Nanobody variants against cyanophage Pam3 gp18

The target is a gp18 domain-containing protein from the baseplate plug of cyanophage Pam3, and the binder is a 121-residue nanobody.

Target sequence: MNLQEIPLTPNNQHFSITLAGQLLNMRIIWRDAAGWVMDLMNSADEVLISGAPLVPGVDLLAQYKHLGIKGALVVAVENTAEQYPSKTNLGLASHLYFIPESP

Starting nanobody: QVQLVESGGGSVQAGGSLRLSCAASGYTSSNVFMAWFRQAPGKGDERVAVILTGSDVANYADSVKGRFTISQDNAKNTVYLQMNSLKPEDTALYYCASERPKYGGSEFDNWGQGTQVTVSS

Here is the predicted structure of the unmutated complex.
């Protein structure tokens, strides 16, 4: 299964995404004190993850392995001067990646 | 041009450990998928571990979880595979691969030559 970048823009956004064969809905919202946060819903719009901050260098799914999404979601930032996703750099210098588990 | 050079292979008895290294050169960015693959005699390739460089997030094949650890030293542009509790079925040619992340998925673009690991009973 393919390693992938999830295309983001520096805007609040809501879209469907397939991760490891599982159709999900993802919402990315800027919250002033918390920065960019992610909600993840199943295809029936039931919330699976609410308010997960886009923190670089960690697996955003680490505490949610019971959901059965076979892989890791990782934020990385290219520009070392900005070490977190900023309001303006999301999808430009900061990126969201999915690393599927090996079959 | 990206080049990958593996080292650290060899022979070891079951239950032993080895550490493989993959030295990378020619990269201009910090966010690259780096993976270890293995090919056992008569079998296809298996991706045993992958890491996104610049992060510590890694995934493993079920066959090696809890025994193998992928890691990185970004100052040396080197990725490691620590292999513990080795079993004879881990005998294979081990090689590293790399790839820049792309929308819509990706295929590994760069491959090393490989280093042989042999685990005897």
């Amino acid at each position: 299964m393919n390693l992938q970048e999830i295309p983001l823009t520096p805007n609040n956004q809501h879209f469907s995404i397939t991760l490891a064969g599982q159709l999900l809905n993802m919402r990315i919202i800027w919250r002033d004190a918390a920065g960019w946060v992610m909600d993840l819903m199943n295809s029936a719009d039931e919330v699976l993850i609410s308010g997960a901050p886009l923190v670089p260098g960690v697996d955003l799914l680490a505490q949610y392995k019971h959901l059965g999404i076979k892989g890791a979601l990782v934020v990385a930032v290219e520009n070392t001067a900005e070490q977190y996703p900023s309001k303006t750099n999301l999808g430009l210098a900061s990126h969201l990646y999915f690393i599927p588990e090996s079959p | 041009q990206v080049q990958l050079v593996e080292s650290g292979g060899g022979s070891v008895q079951a239950g032993g450990s080895l550490r493989l290294s993959c030295a990378a050169s020619g990269y201009t960015s910090s966010n690259v998928f780096m993976a270890w693959f293995r090919q056992a005699p008569g079998k296809g390739d298996e991706r045993v571990a992958v890491i996104l460089t610049g992060s510590d997030v890694a995934n493993y094949a079920d066959s090696v979880k809890g025994r193998f650890t992928i890691s990185q030293d970004n100052a040396k542009n080197t990725v490691y595979l620590q292999m513990n509790s080795l079993k004879p079925e881990d005998t294979a040619l081990y090689y590293c691969a790399s790839e820049r992340p792309k929308y819509g998925g990706s295929e590994f673009d760069n491959w090393g030559q490989g280093t042989q690991v042999t685990v005897s009973s």

The starting design sits on a hydrophobic patch of the target formed by Leu3 and the strand residues Val74, Tyr97 and Ile99, with the acidic Glu5, Asp59 and Glu101 in nearby loops. Numbering is sequential along each chain, not by an antibody scheme, and all mutations are in the binder. Every structure and outcome here is computed, not measured.

1. The first variant changes lysine 102 to arginine and glutamate 107 to tyrosine, both in CDR3. Lys102 makes a backbone-to-backbone hydrogen bond with target Glu5, and Glu107 has no steady contact. The pair is predicted to be favorable for binding and becomes the running best. The Arg102 backbone bonds to target Tyr97, Tyr107 rests on target Asn2, and binder Phe33 gains target Val74 and Ala76. A better-seated interface may explain the gain, but neither mutation can be credited alone.

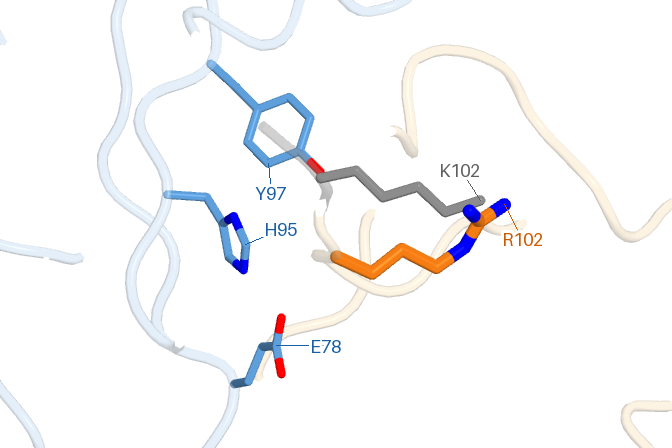
Lysine 102 to arginine near target Glu78, His95 and Tyr97, with the old binder laid onto the new pose (old side chain gray, new orange, target blue). Throughout, dashed lines are the polar contacts of just the one model drawn; the description keeps to bonds found in a majority of the models.

2. Next come phenylalanine 33 to valine, in CDR1, and tyrosine 107 to aspartate. Phe33 covers target Leu3, Val74, Ala76, Tyr97 and Ile99, while Tyr107 touches target Asn2. With both in place, predicted binding falls sharply, and the variant is dropped. The model cannot place the binder reliably. Valine is probably too small to span the patch, though the aspartate may contribute.

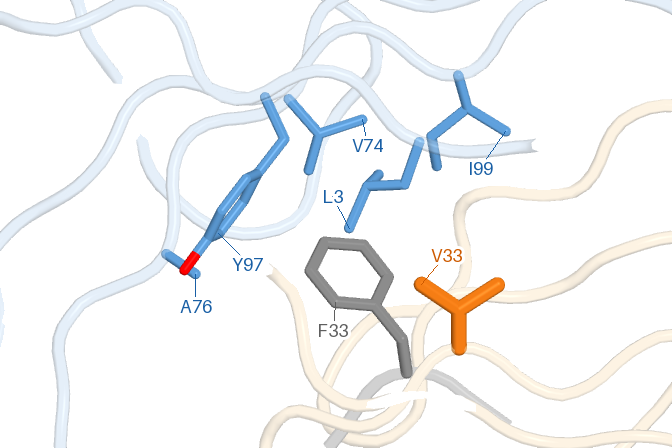
Phenylalanine 33 to valine, with target Leu3, Val74, Ala76, Tyr97 and Ile99.

3. This variant changes glutamate 99 to phenylalanine in CDR3, where Glu99 lies against target Leu3. In the model, the binder appears to bind more tightly, and this becomes the running best. Phe99 contacts target Leu3 and Tyr97, and binder Pro101 also settles on that tyrosine. Replacing a charge with a ring on a hydrophobic surface seems to outweigh several hydrogen bonds lost elsewhere.

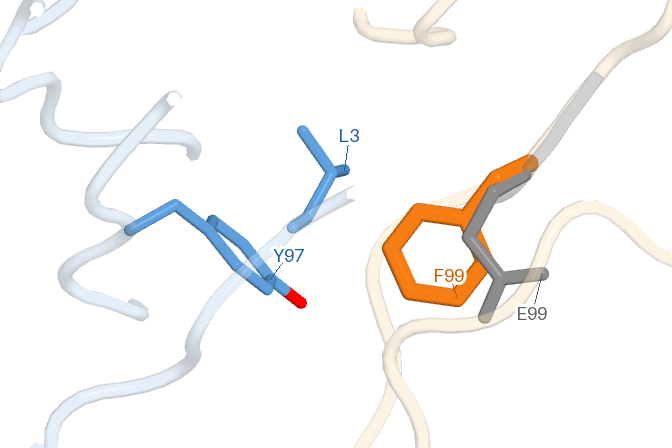
Glutamate 99 to phenylalanine, with target Leu3 and Tyr97.

4. The mutation is phenylalanine 33 to aspartate, at a ring touching target Leu3, Val74, Tyr97 and Ile99. The predicted direction of binding is steeply downward, so Phe33 stays. No dependable pose emerges. The likely cause is twofold: the ring's packing disappears, and a carboxylate faces a largely nonpolar surface.

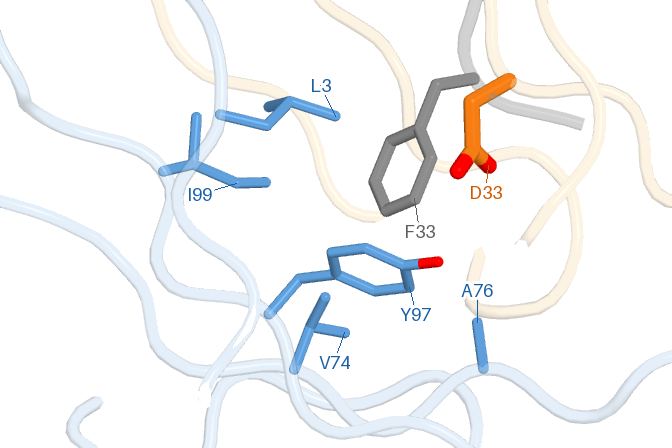
Phenylalanine 33 to aspartate, laid onto the earlier design's pose, with target Leu3, Val74, Ala76, Tyr97 and Ile99.

5. Here leucine 52 to glutamine, in CDR2, accompanies glycine 105 to alanine, in CDR3. Leu52 sits on target Val74 and Ala76, and Gly105 grazes target Glu5 and Tyr97. The pair is predicted to destabilize the complex and is set aside. Gln52 trades its packing for a hydrogen bond to the backbone of target Val75, while Ala105 remains marginal. That trade may be a poor one, although the alanine could also strain its loop.

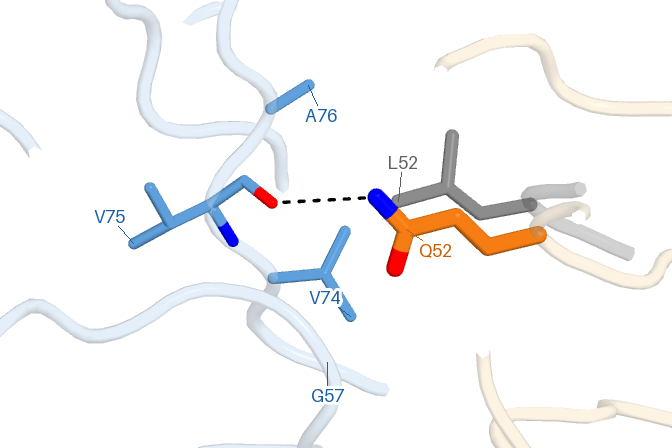
Leucine 52 to glutamine, with target Gly57, Val74, Val75 and Ala76.

6. The next mutation is tyrosine 103 to arginine, in CDR3. Tyr103 only brushes target Glu78, Gly91 and His95. Computed binding goes up, making this the running best. Arg103 lies against target Leu92, and the backbone of binder Gly104 bonds to target Glu5. No salt bridge appears for the arginine, so its long, flexible chain may simply fit better than the rigid ring.

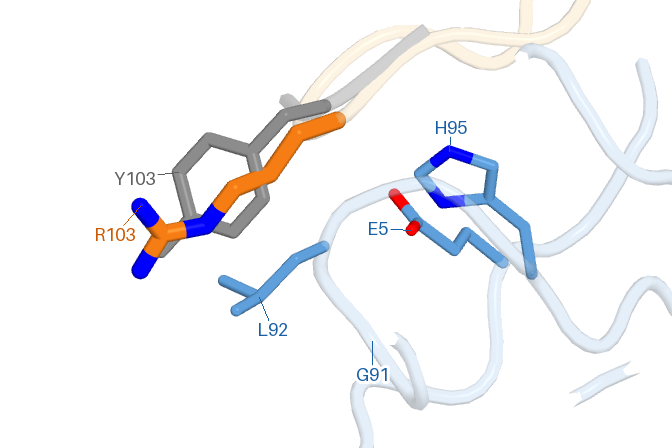
Tyrosine 103 to arginine, with target Glu5, Gly91, Leu92 and His95.

7. This variant combines arginine 103 to tyrosine with phenylalanine 108 to tyrosine. Arg103 contacts target Leu92, and Phe108 skims target Asn2. The pair is predicted to be strongly unfavorable for binding and is not kept. Both tyrosines make only glancing contact, and binder Ser106 loses its hydrogen bond and packing with target Leu3. Undoing the previous gain probably explains part of the loss, and the added hydroxyl at 108 may explain more.

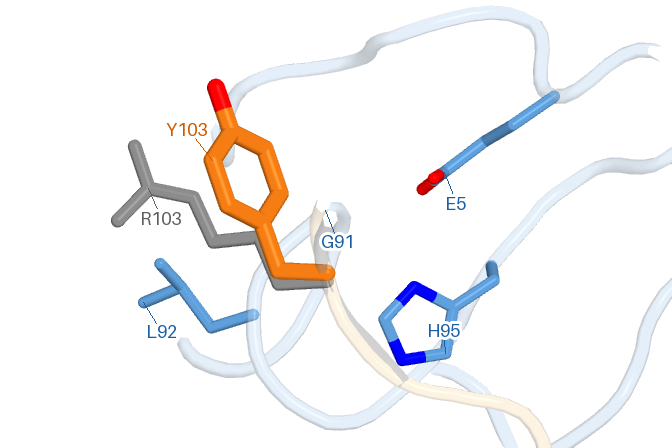
Arginine 103 to tyrosine, with target Glu5, Gly91, Leu92 and His95.

8. Leucine 52 to phenylalanine alters a residue now resting on target Ala76. With it in place, modelled binding falls a long way, so Leu52 stays. Phe52 reaches target Val74 as well as Ala76, but binder Phe33 loses Val74. The larger ring may crowd its neighbor, suggesting that size matters here as well as hydrophobicity.

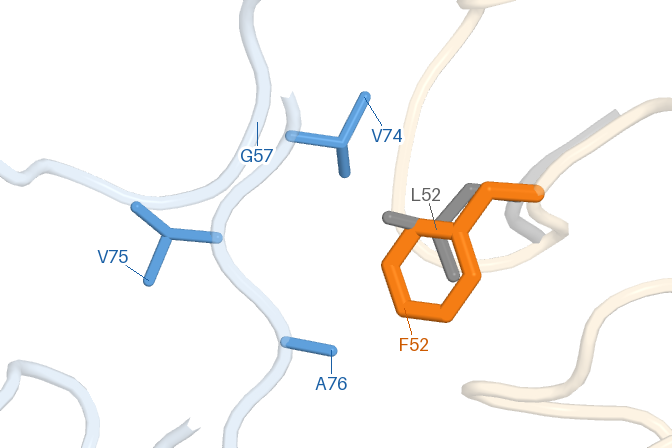
Leucine 52 to phenylalanine, with target Gly57, Val74, Val75 and Ala76.

9. The mutations are phenylalanine 33 to glutamine and phenylalanine 99 to tryptophan. Both original rings touch target Leu3 and Tyr97, and Phe33 extends to target Val74, Ala76 and Ile99. The binder is predicted to bind far less tightly, and the variant is discarded. Its pose is too uncertain to read. Losing Phe33 could suffice, so this says little about tryptophan at 99.

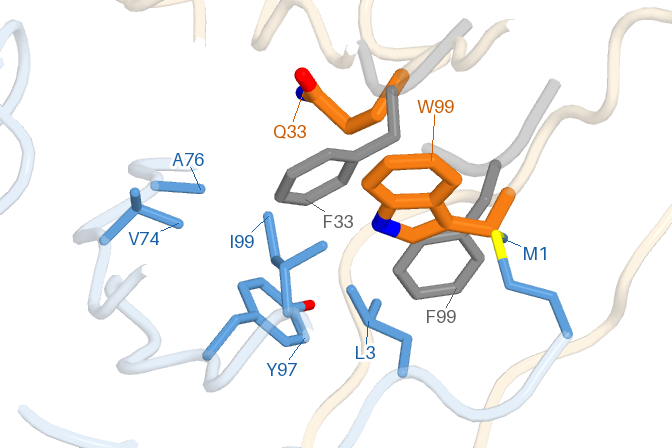
Phenylalanine 33 to glutamine and phenylalanine 99 to tryptophan, with target Met1, Leu3, Val74, Ala76, Tyr97 and Ile99.

10. This variant pairs asparagine 59 to arginine, in CDR2, with tyrosine 107 to glutamate, the starting residue. Asn59 contacts target Ile99, and Tyr107 hardly reaches target Asn2. Predicted binding moves sharply upward, and the variant becomes the running best. Arg59 stretches across target Gly71, Ala72 and Ile99 and forms a salt bridge with target Glu101, despite the like charge of target Lys65 nearby. Glu107 has no steady contact, so arginine's packing and charge pairing are the likelier cause, though the two mutations are not separated.

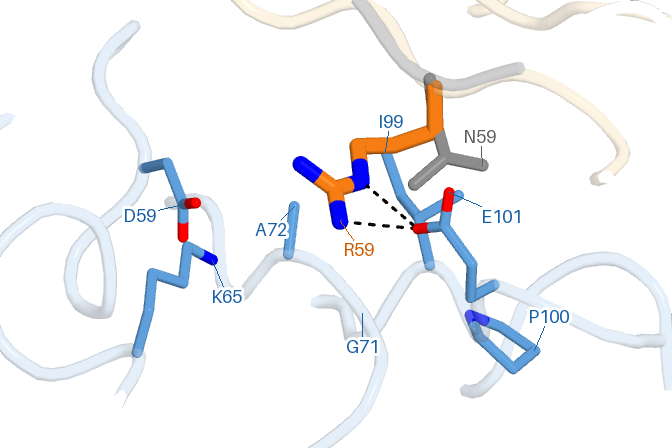
Asparagine 59 to arginine, with target Asp59, Lys65, Gly71, Ala72, Ile99, Pro100 and Glu101.

11. Glycine 105 to leucine changes a residue whose backbone now hydrogen-bonds to target Glu5. The mutation greatly destabilizes the modelled complex, so Gly105 stays. The Leu105 backbone bonds to target Tyr97 instead, and binder Ser106 loses its bond to the Glu5 backbone. The loop may need glycine's compactness or flexibility to follow the target's N-terminal segment.

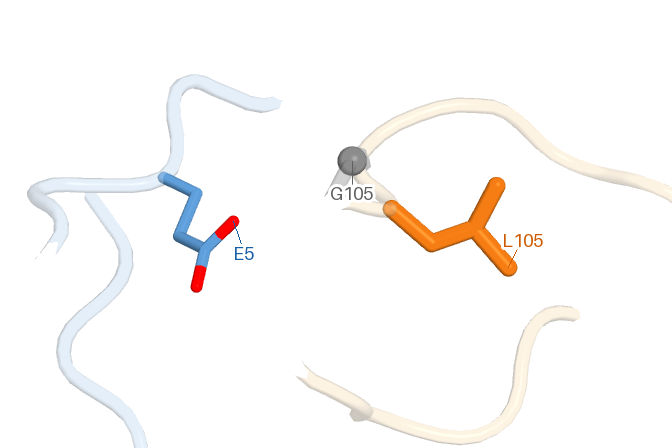
Glycine 105 to leucine, with target Glu5.

12. Next, phenylalanine 33 to valine comes with proline 101 to asparagine, in CDR3. Phe33 spans the hydrophobic patch, and Pro101 sits on target Ala76 and Tyr97. Expected binding goes down steeply, and the variant is dropped. Val33 only grazes target Leu3 and Ile99, while Asn101 touches target Ala76 and Glu78 and hydrogen-bonds to Tyr97. The thinner packing at 33 is a plausible cause, but losing proline's rigidity may also matter.

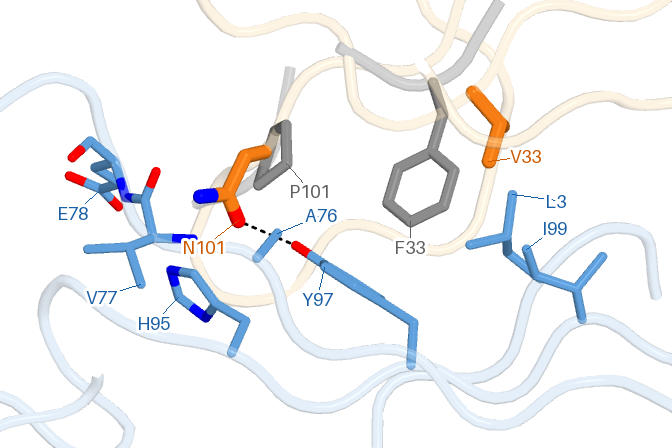
Proline 101 to asparagine and phenylalanine 33 to valine, with target Leu3, Ala76, Val77, Glu78, His95, Tyr97 and Ile99.

13. This variant carries serine 30 to valine, in CDR1, and serine 106 to proline, in CDR3. The Ser30 backbone bonds to target Asn79. Ser106 bonds to the backbone of target Leu3 and Glu5 and also lies against them, Gln4 and Tyr97. The pair is predicted to be unfavorable for binding and is not kept. Val30 has no steady contact, and Pro106 keeps the packing without the hydrogen bonds. Lost bonds at either position could account for the decline.

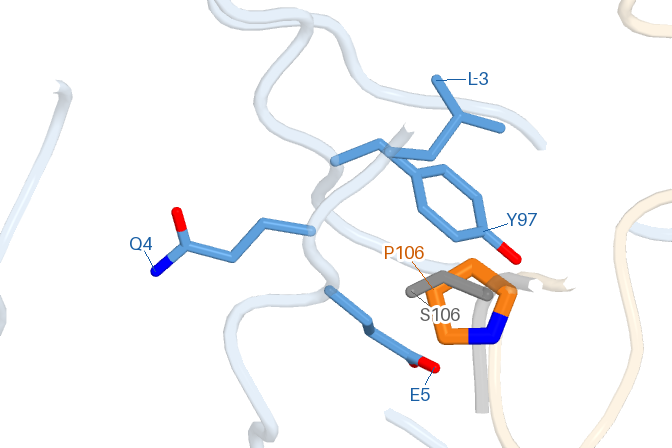
Serine 106 to proline, with target Leu3, Gln4, Glu5 and Tyr97.

14. Valine 57 to arginine changes a CDR2 residue nestled against target Val58, Asp59 and Val74. With it in place, computed binding falls heavily, so Val57 stays. Arg57 retains only target Val58, and it is binder Arg59 that pairs with target Asp59. Binder Leu52 also loses target Val74. Despite the nearby acid, this spot seems to suit a compact nonpolar side chain.

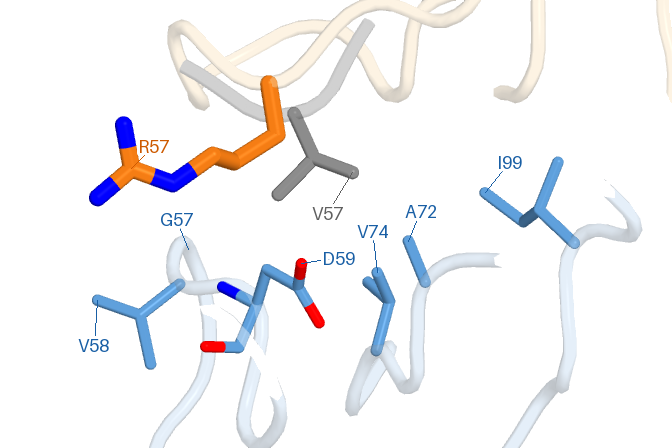
Valine 57 to arginine, with target Gly57, Val58, Asp59, Ala72, Val74 and Ile99.

15. Serine 106 to isoleucine, alone, replaces the residue bonded to the backbone of target Leu3 and Glu5. In the model, the binder appears to bind much less tightly, and Ser106 stays. Ile106 touches target Leu3, Glu5 and Tyr97 but makes neither hydrogen bond, and binder Arg59 switches from target Glu101 to Asp59. As with proline, packing apparently cannot replace the small hydroxyl.

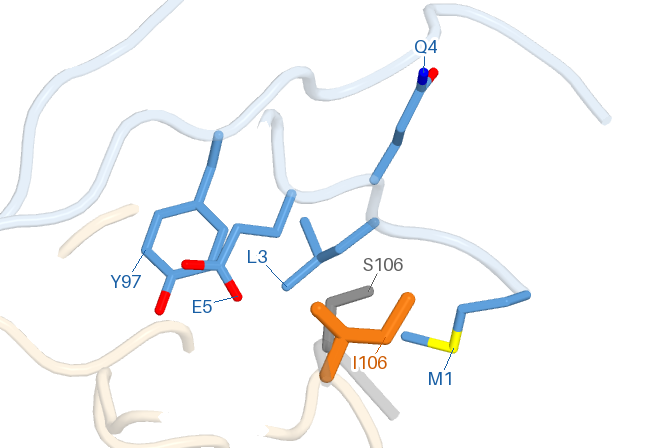
Serine 106 to isoleucine, with target Met1, Leu3, Gln4, Glu5 and Tyr97.

16. Here serine 55 to threonine, in CDR2, joins phenylalanine 108 to leucine. Ser55 touches target Gly57, and Phe108 rests on target Asn2. The predicted direction of binding is far downward, and the variant is set aside. Thr55 keeps its contact, but Leu108 has no steady partner, and the binder's framework loses Phe37 packing and an Arg47 hydrogen bond at target Asn2. A looser hold on the target's N-terminus is plausible, though threonine cannot be ruled out.

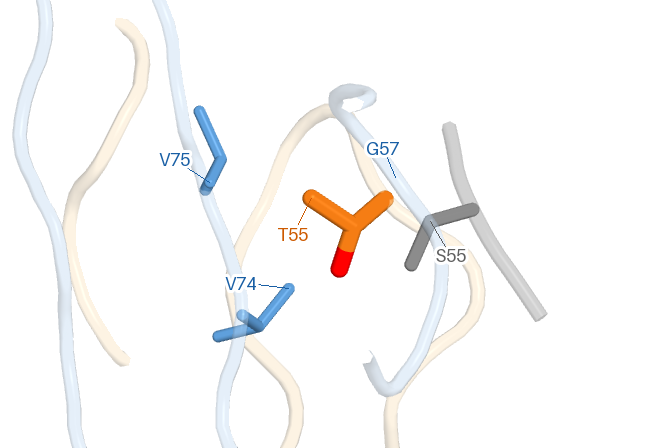
Serine 55 to threonine, with target Gly57, Val74 and Val75.

17. This variant combines proline 101 to valine and phenylalanine 108 to valine. Pro101 contacts target Ala76 and Tyr97, and Phe108 contacts target Asn2. The pair is predicted to destabilize the complex and is not kept. Val101 touches target Ala76, Val77, Glu78 and His95 but leaves Tyr97, while Val108 and binder Phe37 shift from target Asn2 to Met1. Either rearrangement could be responsible.

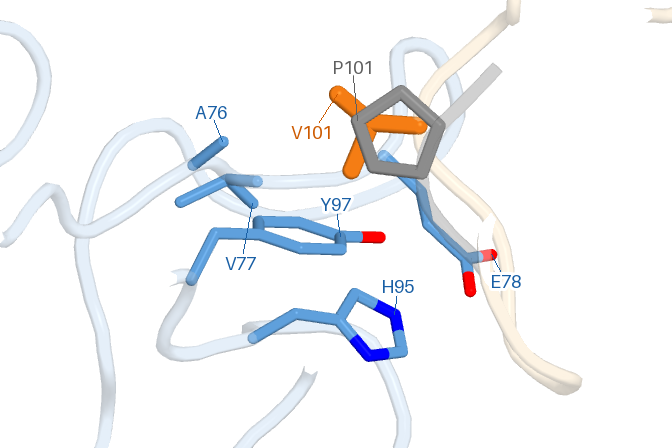
Proline 101 to valine, with target Ala76, Val77, Glu78, His95 and Tyr97.

The best design overall is variant 10, predicted to bind far better than the start and with a confidently modelled interface. It carries asparagine 59 to arginine, glutamate 99 to phenylalanine, lysine 102 to arginine and tyrosine 103 to arginine, with position 107 back at glutamate.

Final nanobody: QVQLVESGGGSVQAGGSLRLSCAASGYTSSNVFMAWFRQAPGKGDERVAVILTGSDVARYADSVKGRFTISQDNAKNTVYLQMNSLKPEDTALYYCASFRPRRGGSEFDNWGQGTQVTVSS

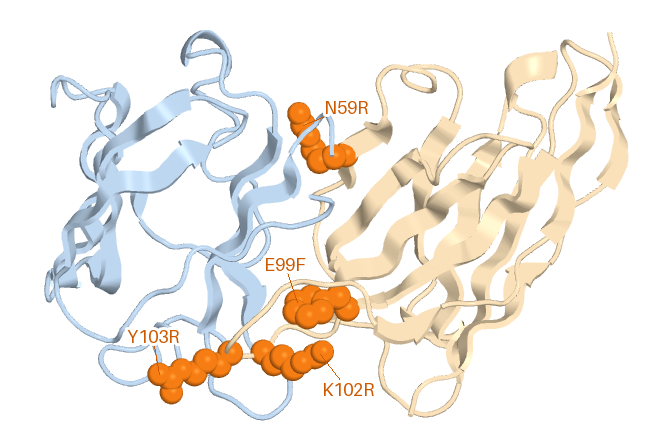
The whole final complex, with the target pale blue, the binder pale orange and the side chains that differ from the start as orange spheres.

The predictions favor a binder that covers the target's hydrophobic patch with well-fitted nonpolar side chains. Binder Phe33 and Phe99 share target Leu3 and Tyr97, while binder Leu52 and Val57 close around target Val74. At the edges, they favor arginine at binder position 103, against target Leu92, and probably at 59, where it crosses target Ile99 to reach Glu101. Along the target's N-terminal segment, they favor binder Gly105 and Ser106, small residues that supply hydrogen bonds. Binder Pro101, Arg102 and Phe108 are reasonable to keep, but each is tested only alongside another mutation.

The predictions argue against a small or polar residue at binder position 33, a ring at 52, arginine at 57, and bulky hydrophobic side chains at 105 or 106.